Researcher: A tyrosine sits among the nonpolar side chains of a helical site, with acidic residues nearby. The target is dUTPase from Salinicoccus roseus: MVQGGKEMINSTLTLSRPAINWLLKMQKKLDLEIKKKKDITNREWKEEFTAKHSLAINIEVSEFINECHDLWKYWKNKPVNKERILDEAIDVLHFIMLHWIKLNGKGETLWNTHRLYAEGVADLPVDDVALEQLQNHDDIAMKLAILLKVLEHYGFTEQDIIEQYKRKNAINFERLEEGY

The starting design is a 70-residue minibinder: DDDDDDDEDARVFTRVLIFLIRYFRRKADDDGDDDADRKARDLDRLLVDFQSNNMSLSVARRRLRRIMRR

This is the structural model for those sequences.
């Protein structure tokens, strides 16, 4: 809903097509580095790590939800730390990208599907049930749309997300720059 | 001219409706929220109408917004 403007639909938080493609590229590089360092074959990664990767995303979503405690943790009186919320969201985003790659998902498909989901859930209240769905929903593109909905609730933009991602992944960012 | 692209958008929209129905049913059950219960029922009717080919995707999207913003 656009306040003082013309169109609210155009303001719902999504990731741009270049951002999606870049995030997938960075995640592929990270996955490759991990496989090399741990001597994991591509077949093992894809076929034998399903439970490990399922556990990883569930744990990171739980840590994110724990930082969003004003939405569910009725016994806690401390204010939320927005920097911690964004930081944990990046860890969730890493595993969203990992899972999409394991599905052999295309960047164009993720971009378009999450955007349609984001439009569909544009008016969704951000509350404890929304957080519960982020944890429990098994559609990776919907998880992305819900994660972005929660970040929008806390006032974050695409720029905030990309900047935080770059800070946490500085080695890969340095490798993209030429001249060294 | 190719039905596959339209079918994919319809499938994505269907998944949105199913998600929202589950969300509002969960809210209604947990909170005793009469508004959430009404929204879940209205969304379920929209899903049935859409799946029965009784409306276009654009009409269905407009109806979704009306339900959600009520």
């Amino acid at each position: 809903m656009v306040q003082g403007g013309k169109e609210m639909i155009n303001s719902t938080l999504t990731l741009s097509r270049p951002a999606i493609n870049w995030l997938l590229k960075m995640q592929k590089k990270l996955d490759l580095e991990i496989k090399k360092k741990k001597d994991i074959t591509n077949r093992e990664w894809k076929e034998e790590f399903t439970a490990k990767h399922s556990l990883a995303i569930n744990i990171e979503v739980s840590e994110f939800i724990n930082e969003c405690h004003d939405l569910w943790k009725y016994w806690k009186n401390k204010p939320v730390n927005k920097e911690r919320i964004l930081d944990e969201a990046i860890d969730v985003l890493h595993f969203i990208m990992l899972h999409w790659i394991k599905l052999n998902g295309k960047g164009e498909t993720l971009w378009n599907t999450h955007r349609l989901y984001a439009e569909g859930v544009a008016d969704l209240p951000v509350d404890d049930v929304a957080l519960e769905q982020l944890q429990n929903h098994d559609d990776i593109a919907m998880k992305l749309a819900i994660l972005l909905k929660v970040l929008e609730h806390y006032g974050f933009t695409e720029q905030d997300i990309i900047e935080q991602y770059k800070r946490k992944n500085a080695i890969n960012f340095e490798r993209l720059e030429e001249g060294y | 001219d190719d039905d596959d692209d339209d079918d994919e958008d319809a499938r994505v929209f269907t998944r949105v409706l199913i998600f929202l129905i589950r969300y509002f049913r969960r809210k209604a059950d947990d909170d005793g929220d009469d508004d959430a219960d009404r929204k879940a029922r209205d969304l379920d009717r929209l899903l049935v109408d859409f799946q029965s080919n009784n409306m276009s995707l654009s009409v269905a999207r407009r109806r979704l917004r009306r339900i959600m913003r009520r």

How does it sit?

Modeller: Its first helix runs past the target's Tyr117, and its third reaches the target's Asp123. Site residues numbered above 100 are the target's, and all mutations are the binder's. Every structure and outcome here is a prediction, with no measured affinity behind it.

Researcher: What does the first step, K27E/L64I, do?

Modeller: Affinity is expected to stay about the same. On the first helix, Glu27 gives up lysine's salt bridge to Asp127 and its packing on Val129. On the third, Leu64 only grazes Gly120, and Ile64 makes no lasting contact. The bridge seems dispensable, though a new hydrogen bond from binder Asp9 to Asn112 may compensate. The parent sequence, our best so far, stays.

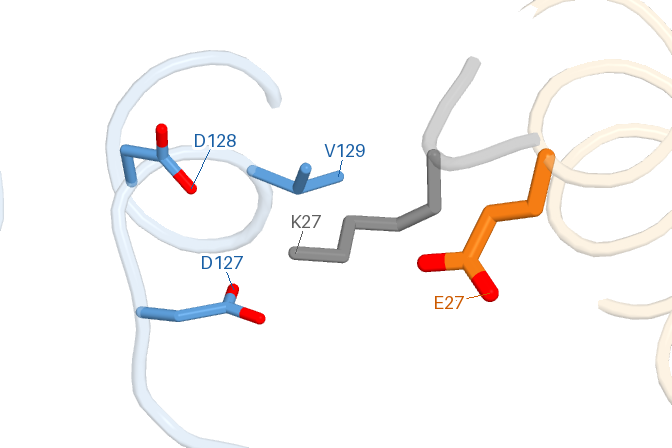
K27E near the target's Asp127, Asp128 and Val129, with the old side chain gray, the new one orange and target residues blue. The close-ups each come from a single predicted structure, whose polar contacts are dashed; a bond that most other predictions lack is treated as absent in the text.

Researcher: And R26H/K27Q, on the first helix?

Modeller: This is expected to reduce affinity sharply. Arg26 packs on Val129 and pairs with Glu132, whereas the shorter, mostly neutral histidine hardly reaches either. Gln27 loses the Asp127 bridge, and binder Tyr23 sheds some packing. Since the previous step tolerates losing Lys27, I suspect Arg26 matters more, or that losing both bridges is too much.

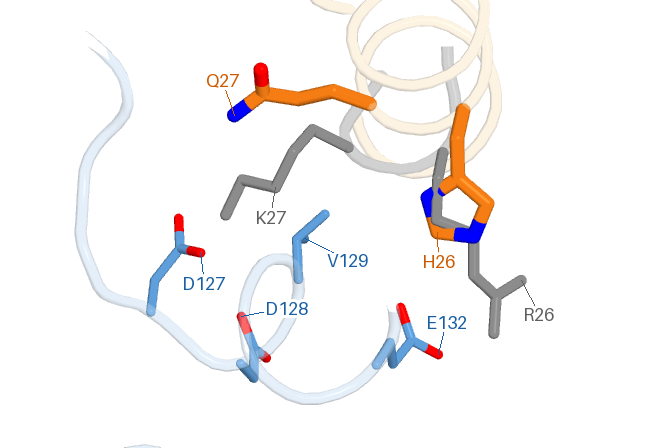
R26H/K27Q beside the target's Asp127, Asp128, Val129 and Glu132.

Researcher: What about V12L/L64N, one on each contacting helix?

Modeller: The pair is expected to enhance affinity and becomes the parent sequence. Leu12 keeps valine's packing on Leu116 and Tyr117, and its extra length reaches Thr113. Asn64 replaces a glancing contact with a hydrogen bond to the backbone of Gly120, which has no side chain to shield it. Either mutation could be responsible.

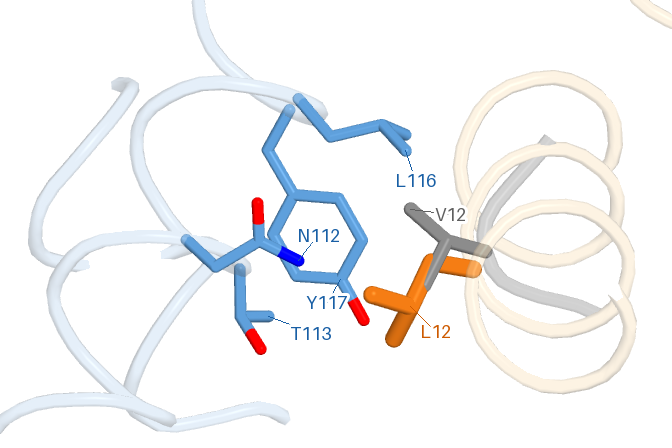
V12L with the target's Asn112, Thr113, Leu116 and Tyr117.

Researcher: How does D9N/R61Y compare with that?

Modeller: No real change in affinity is expected, so neither is kept. Asn9 rests on Leu116 as aspartate does. On the third helix, Tyr61 trades arginine's salt bridge with Glu119 for a hydrogen bond to the Leu116 backbone and packing on Leu116, Glu119 and Gly120. The exchange looks roughly even.

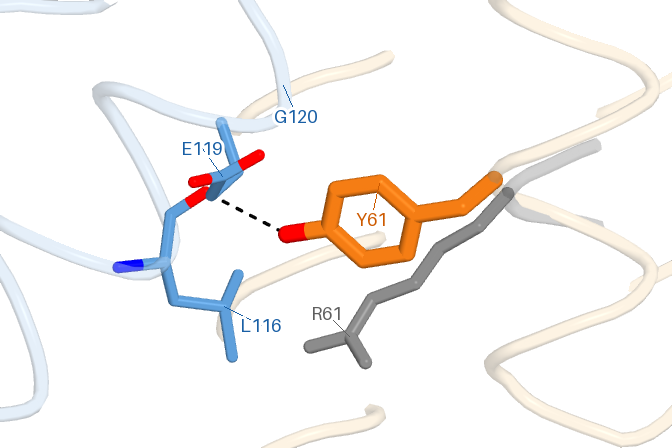
R61Y next to the target's Leu116, Glu119 and Gly120.

Researcher: Take V16I/F19L, midway along the first helix.

Modeller: Together they are expected to reduce affinity. The Phe19 ring lies against Val121, Leu124, Gln133, His137, Met142 and Ile146, while leucine retains only His137 and Met142, probably underfilling this largely nonpolar pocket. Ile16 still packs on Tyr117 and Gly120, but its added bulk may contribute, since binder Leu12 leaves Leu116 and Asn64 loses its hydrogen bond.

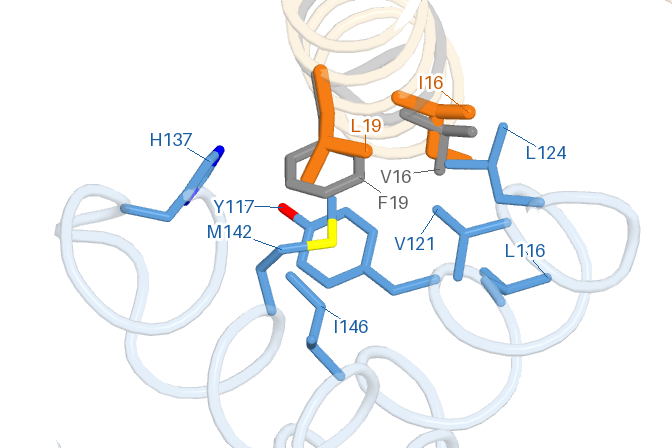
V16I/F19L among the target's Leu116, Tyr117, Val121, Leu124, His137, Met142 and Ile146.

Researcher: What happens with Y23Q/R69E?

Modeller: It is expected to reduce affinity greatly, and the binder can't be placed reliably, so the new contacts are unknown. In the parent sequence, Tyr23 covers Leu124, Pro125, Asp127, Val129 and Ala130 and hydrogen-bonds to Asp127, while Arg69 pairs with Asp123. Glutamine lacks that broad ring, and glutamate could repel Asp123. Both are plausible causes.

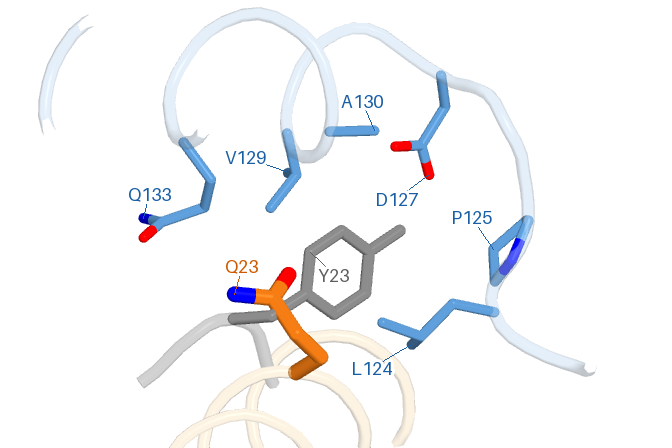
Y23Q and the target's Leu124, Pro125, Asp127, Val129, Ala130 and Gln133.

Researcher: And F13Y/D30R, both on the first helix?

Modeller: This step is expected to enhance affinity, and both mutations join the parent sequence. Asp30 puts a negative charge near Asp128, whereas Arg30 forms salt bridges with Asp128 and Glu132. Tyr13 settles onto Leu116, which phenylalanine only brushes, and binder Tyr23 gains a hydrogen bond to the Pro125 backbone. Turning repulsion into attraction is an appealing explanation, but its share isn't isolated.

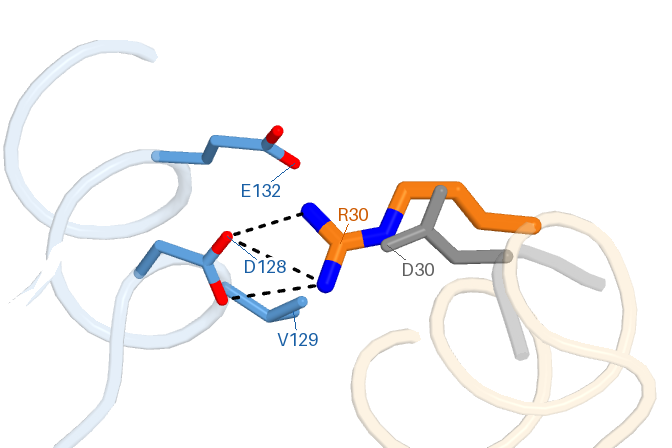
D30R facing the target's Asp128, Val129 and Glu132.

Researcher: Does R15K/K27R make a difference?

Modeller: Expected affinity is essentially unchanged, and the parent sequence stands. Lys15 preserves arginine's packing on Tyr117 and bridge to Asp139. Arg27 preserves lysine's contacts with Asp127 and Val129. Either long, positive side chain appears to serve here.

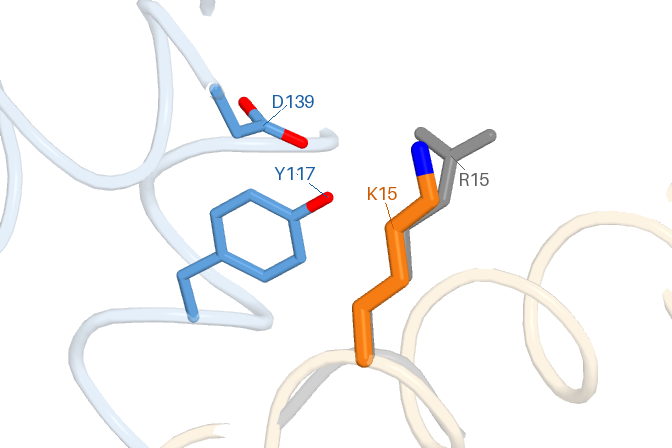
R15K with the target's Tyr117 and Asp139.

Researcher: What of D1S/D31Y?

Modeller: It is expected to leave affinity about level, so it isn't adopted. Residue 1, at the binder's loose end, stays off the target either way. On the first helix, Asp31 has no stable partner, while Tyr31 hydrogen-bonds to Asp128. Such a peripheral bond may add little because water competes for it.

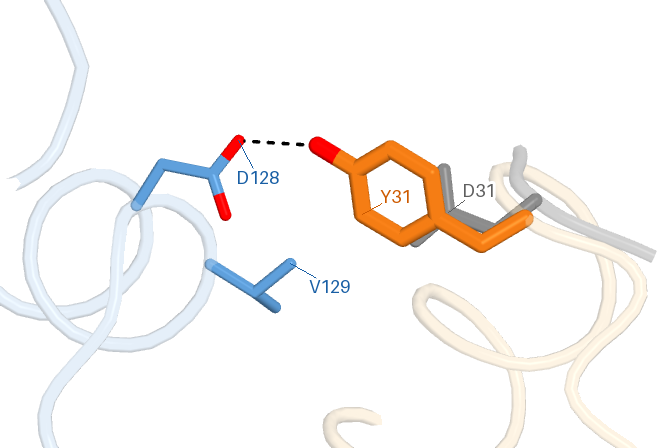
D31Y near the target's Asp128 and Val129.

Researcher: Suppose we combine R15K/D31Y.

Modeller: Expected affinity hardly moves, and neither is carried forward. Lys15 again holds Tyr117 and Asp139. Tyr31 now packs on Asp128 as well as hydrogen-bonding to it, without an evident benefit.

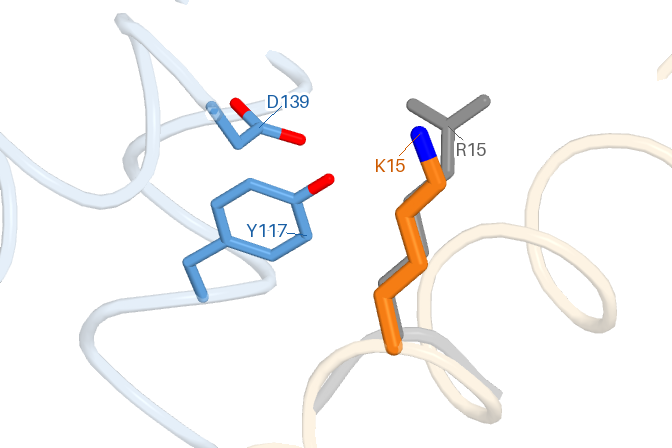
R15K alongside the target's Tyr117 and Asp139.

Researcher: How about R22S/R65K?

Modeller: Comparable affinity is expected, so the parent sequence remains. Arg22, on the first helix, has no persistent contact to lose, and serine merely skims Gln133. On the third helix, Lys65 maintains arginine's salt bridge to Glu119.

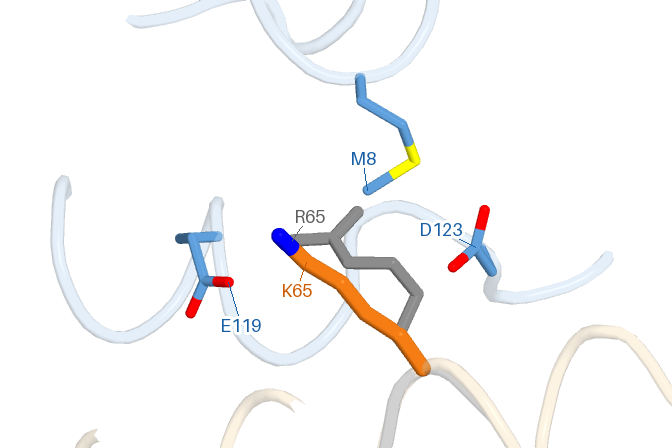
R65K with the target's Met8, Glu119 and Asp123.

Researcher: What does F24R/R30E do?

Modeller: That is expected to reduce affinity substantially. Glu30 forfeits the bridges to Asp128 and Glu132 and brings negative charge back beside Asp128. Binder Tyr23 also loses its bond to the Pro125 backbone. Residue 24 scarcely meets Pro125 in either form, so the charge reversal is the clearer suspect, though Arg24 may contribute.

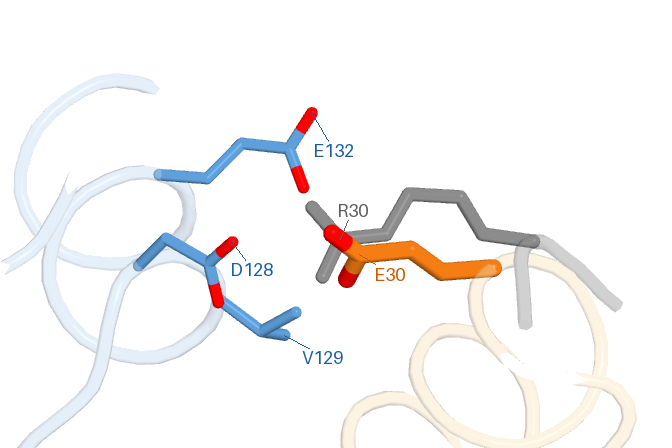
R30E beside the target's Asp128, Val129 and Glu132.

Researcher: And Y23R/F24R?

Modeller: These are expected to reduce affinity by a wide margin. Arg23 pairs with Asp127 and packs on Leu124 and Val129, but loses tyrosine's contacts with Pro125 and Ala130. Binder Lys27 also lets go of Asp127 and Val129. A salt bridge seems a poor substitute for the ring. However, Arg24, still at the fringe, appears in both this loss and the previous one, so it can't be cleared.

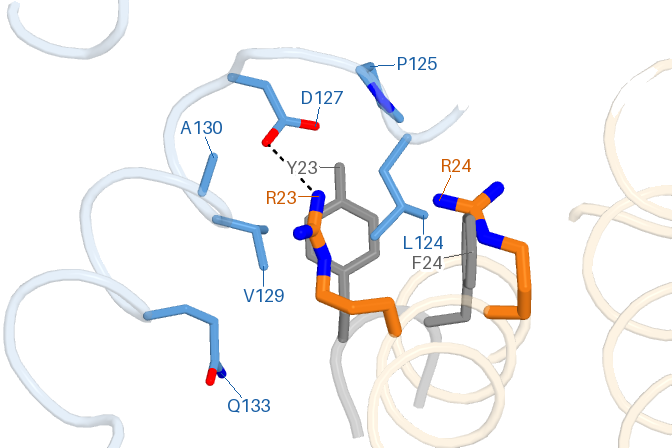
Y23R/F24R near the target's Leu124, Pro125, Asp127, Val129, Ala130 and Gln133.

Researcher: What about Y13F/F19S?

Modeller: This step is expected to reduce affinity markedly. Ser19 hydrogen-bonds to His137 and makes a backbone hydrogen bond with Gln133, but phenylalanine's packing disappears. Phe13 slips back to grazing Leu116. As with Leu19, an underfilled pocket is the likely problem, though the reversion at 13 may add to it.

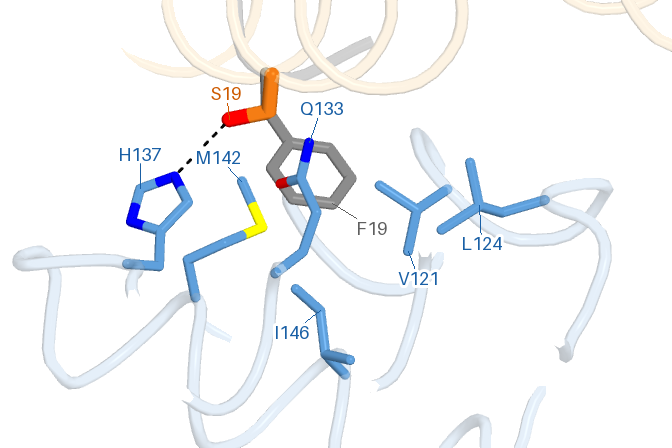
F19S amid the target's Val121, Leu124, Gln133, His137, Met142 and Ile146.

Researcher: And R15K/V16I?

Modeller: The combination is expected to reduce affinity steeply. Ile16 adds Leu116 to valine's contacts with Tyr117 and Gly120, yet Lys15 loses the Asp139 bridge and only brushes Tyr117, and binder Tyr13 comes off Leu116. Lys15 is tolerated in other pairings, while both steps with Ile16 fare poorly. I infer that isoleucine crowds the helix against the target and displaces its neighbours.

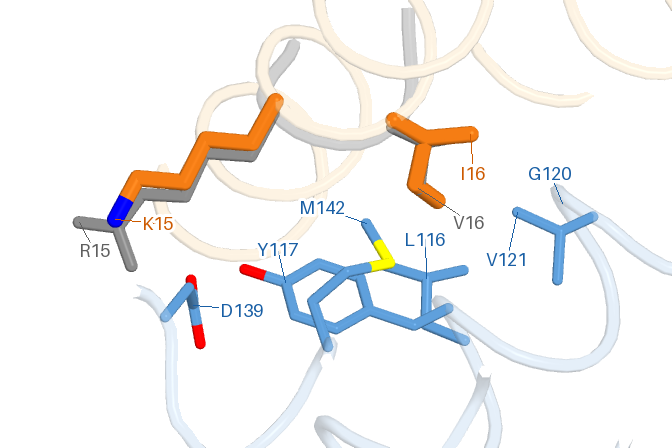
R15K/V16I with the target's Leu116, Tyr117, Gly120, Val121, Asp139 and Met142.

Researcher: Which design is best overall?

Modeller: The one carrying V12L/F13Y/D30R/L64N, which has a confidently modelled interface and is expected to enhance affinity over the start: DDDDDDDEDARLYTRVLIFLIRYFRRKADRDGDDDADRKARDLDRLLVDFQSNNMSLSVARRRNRRIMRR

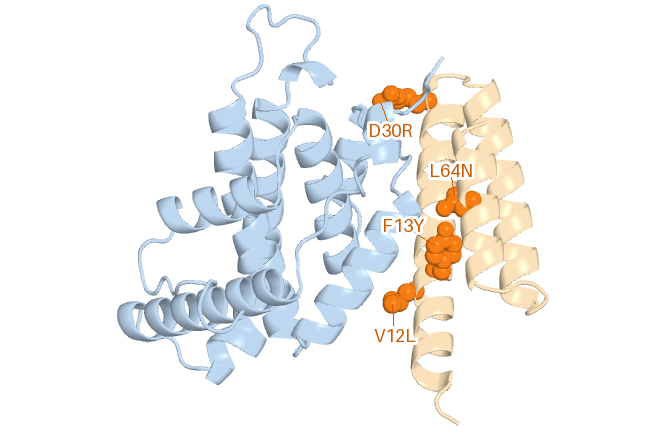
The whole final complex, with the target pale blue, the binder pale orange and side chains that differ from the start as orange spheres.

Researcher: So what does this target want from a binder?

Modeller: The predictions favor aromatic anchors on the first helix: Phe19 in the pocket by Met142, and Tyr23 across the stretch from Leu124 to Ala130. Beside them, they favor compact Val16 against Gly120, Leu12 and Tyr13 on Leu116, and Asn64 bonding to the Gly120 backbone.

Around that core, they favor positive side chains facing the target's acids: Arg26 and Arg30 at Glu132 and Asp128, Arg15 at Asp139, Arg65 at Glu119 and Arg69 at Asp123. Lysine can serve at 15 and 65, and positions 22, 27, 31 and 61 look permissive.

They disfavor shrinking or replacing the rings at 19 and 23, isoleucine at 16, histidine at 26, acids at 30 or 69, and possibly arginine at 24. Because the mutations come in pairs, each single-position preference remains an inference.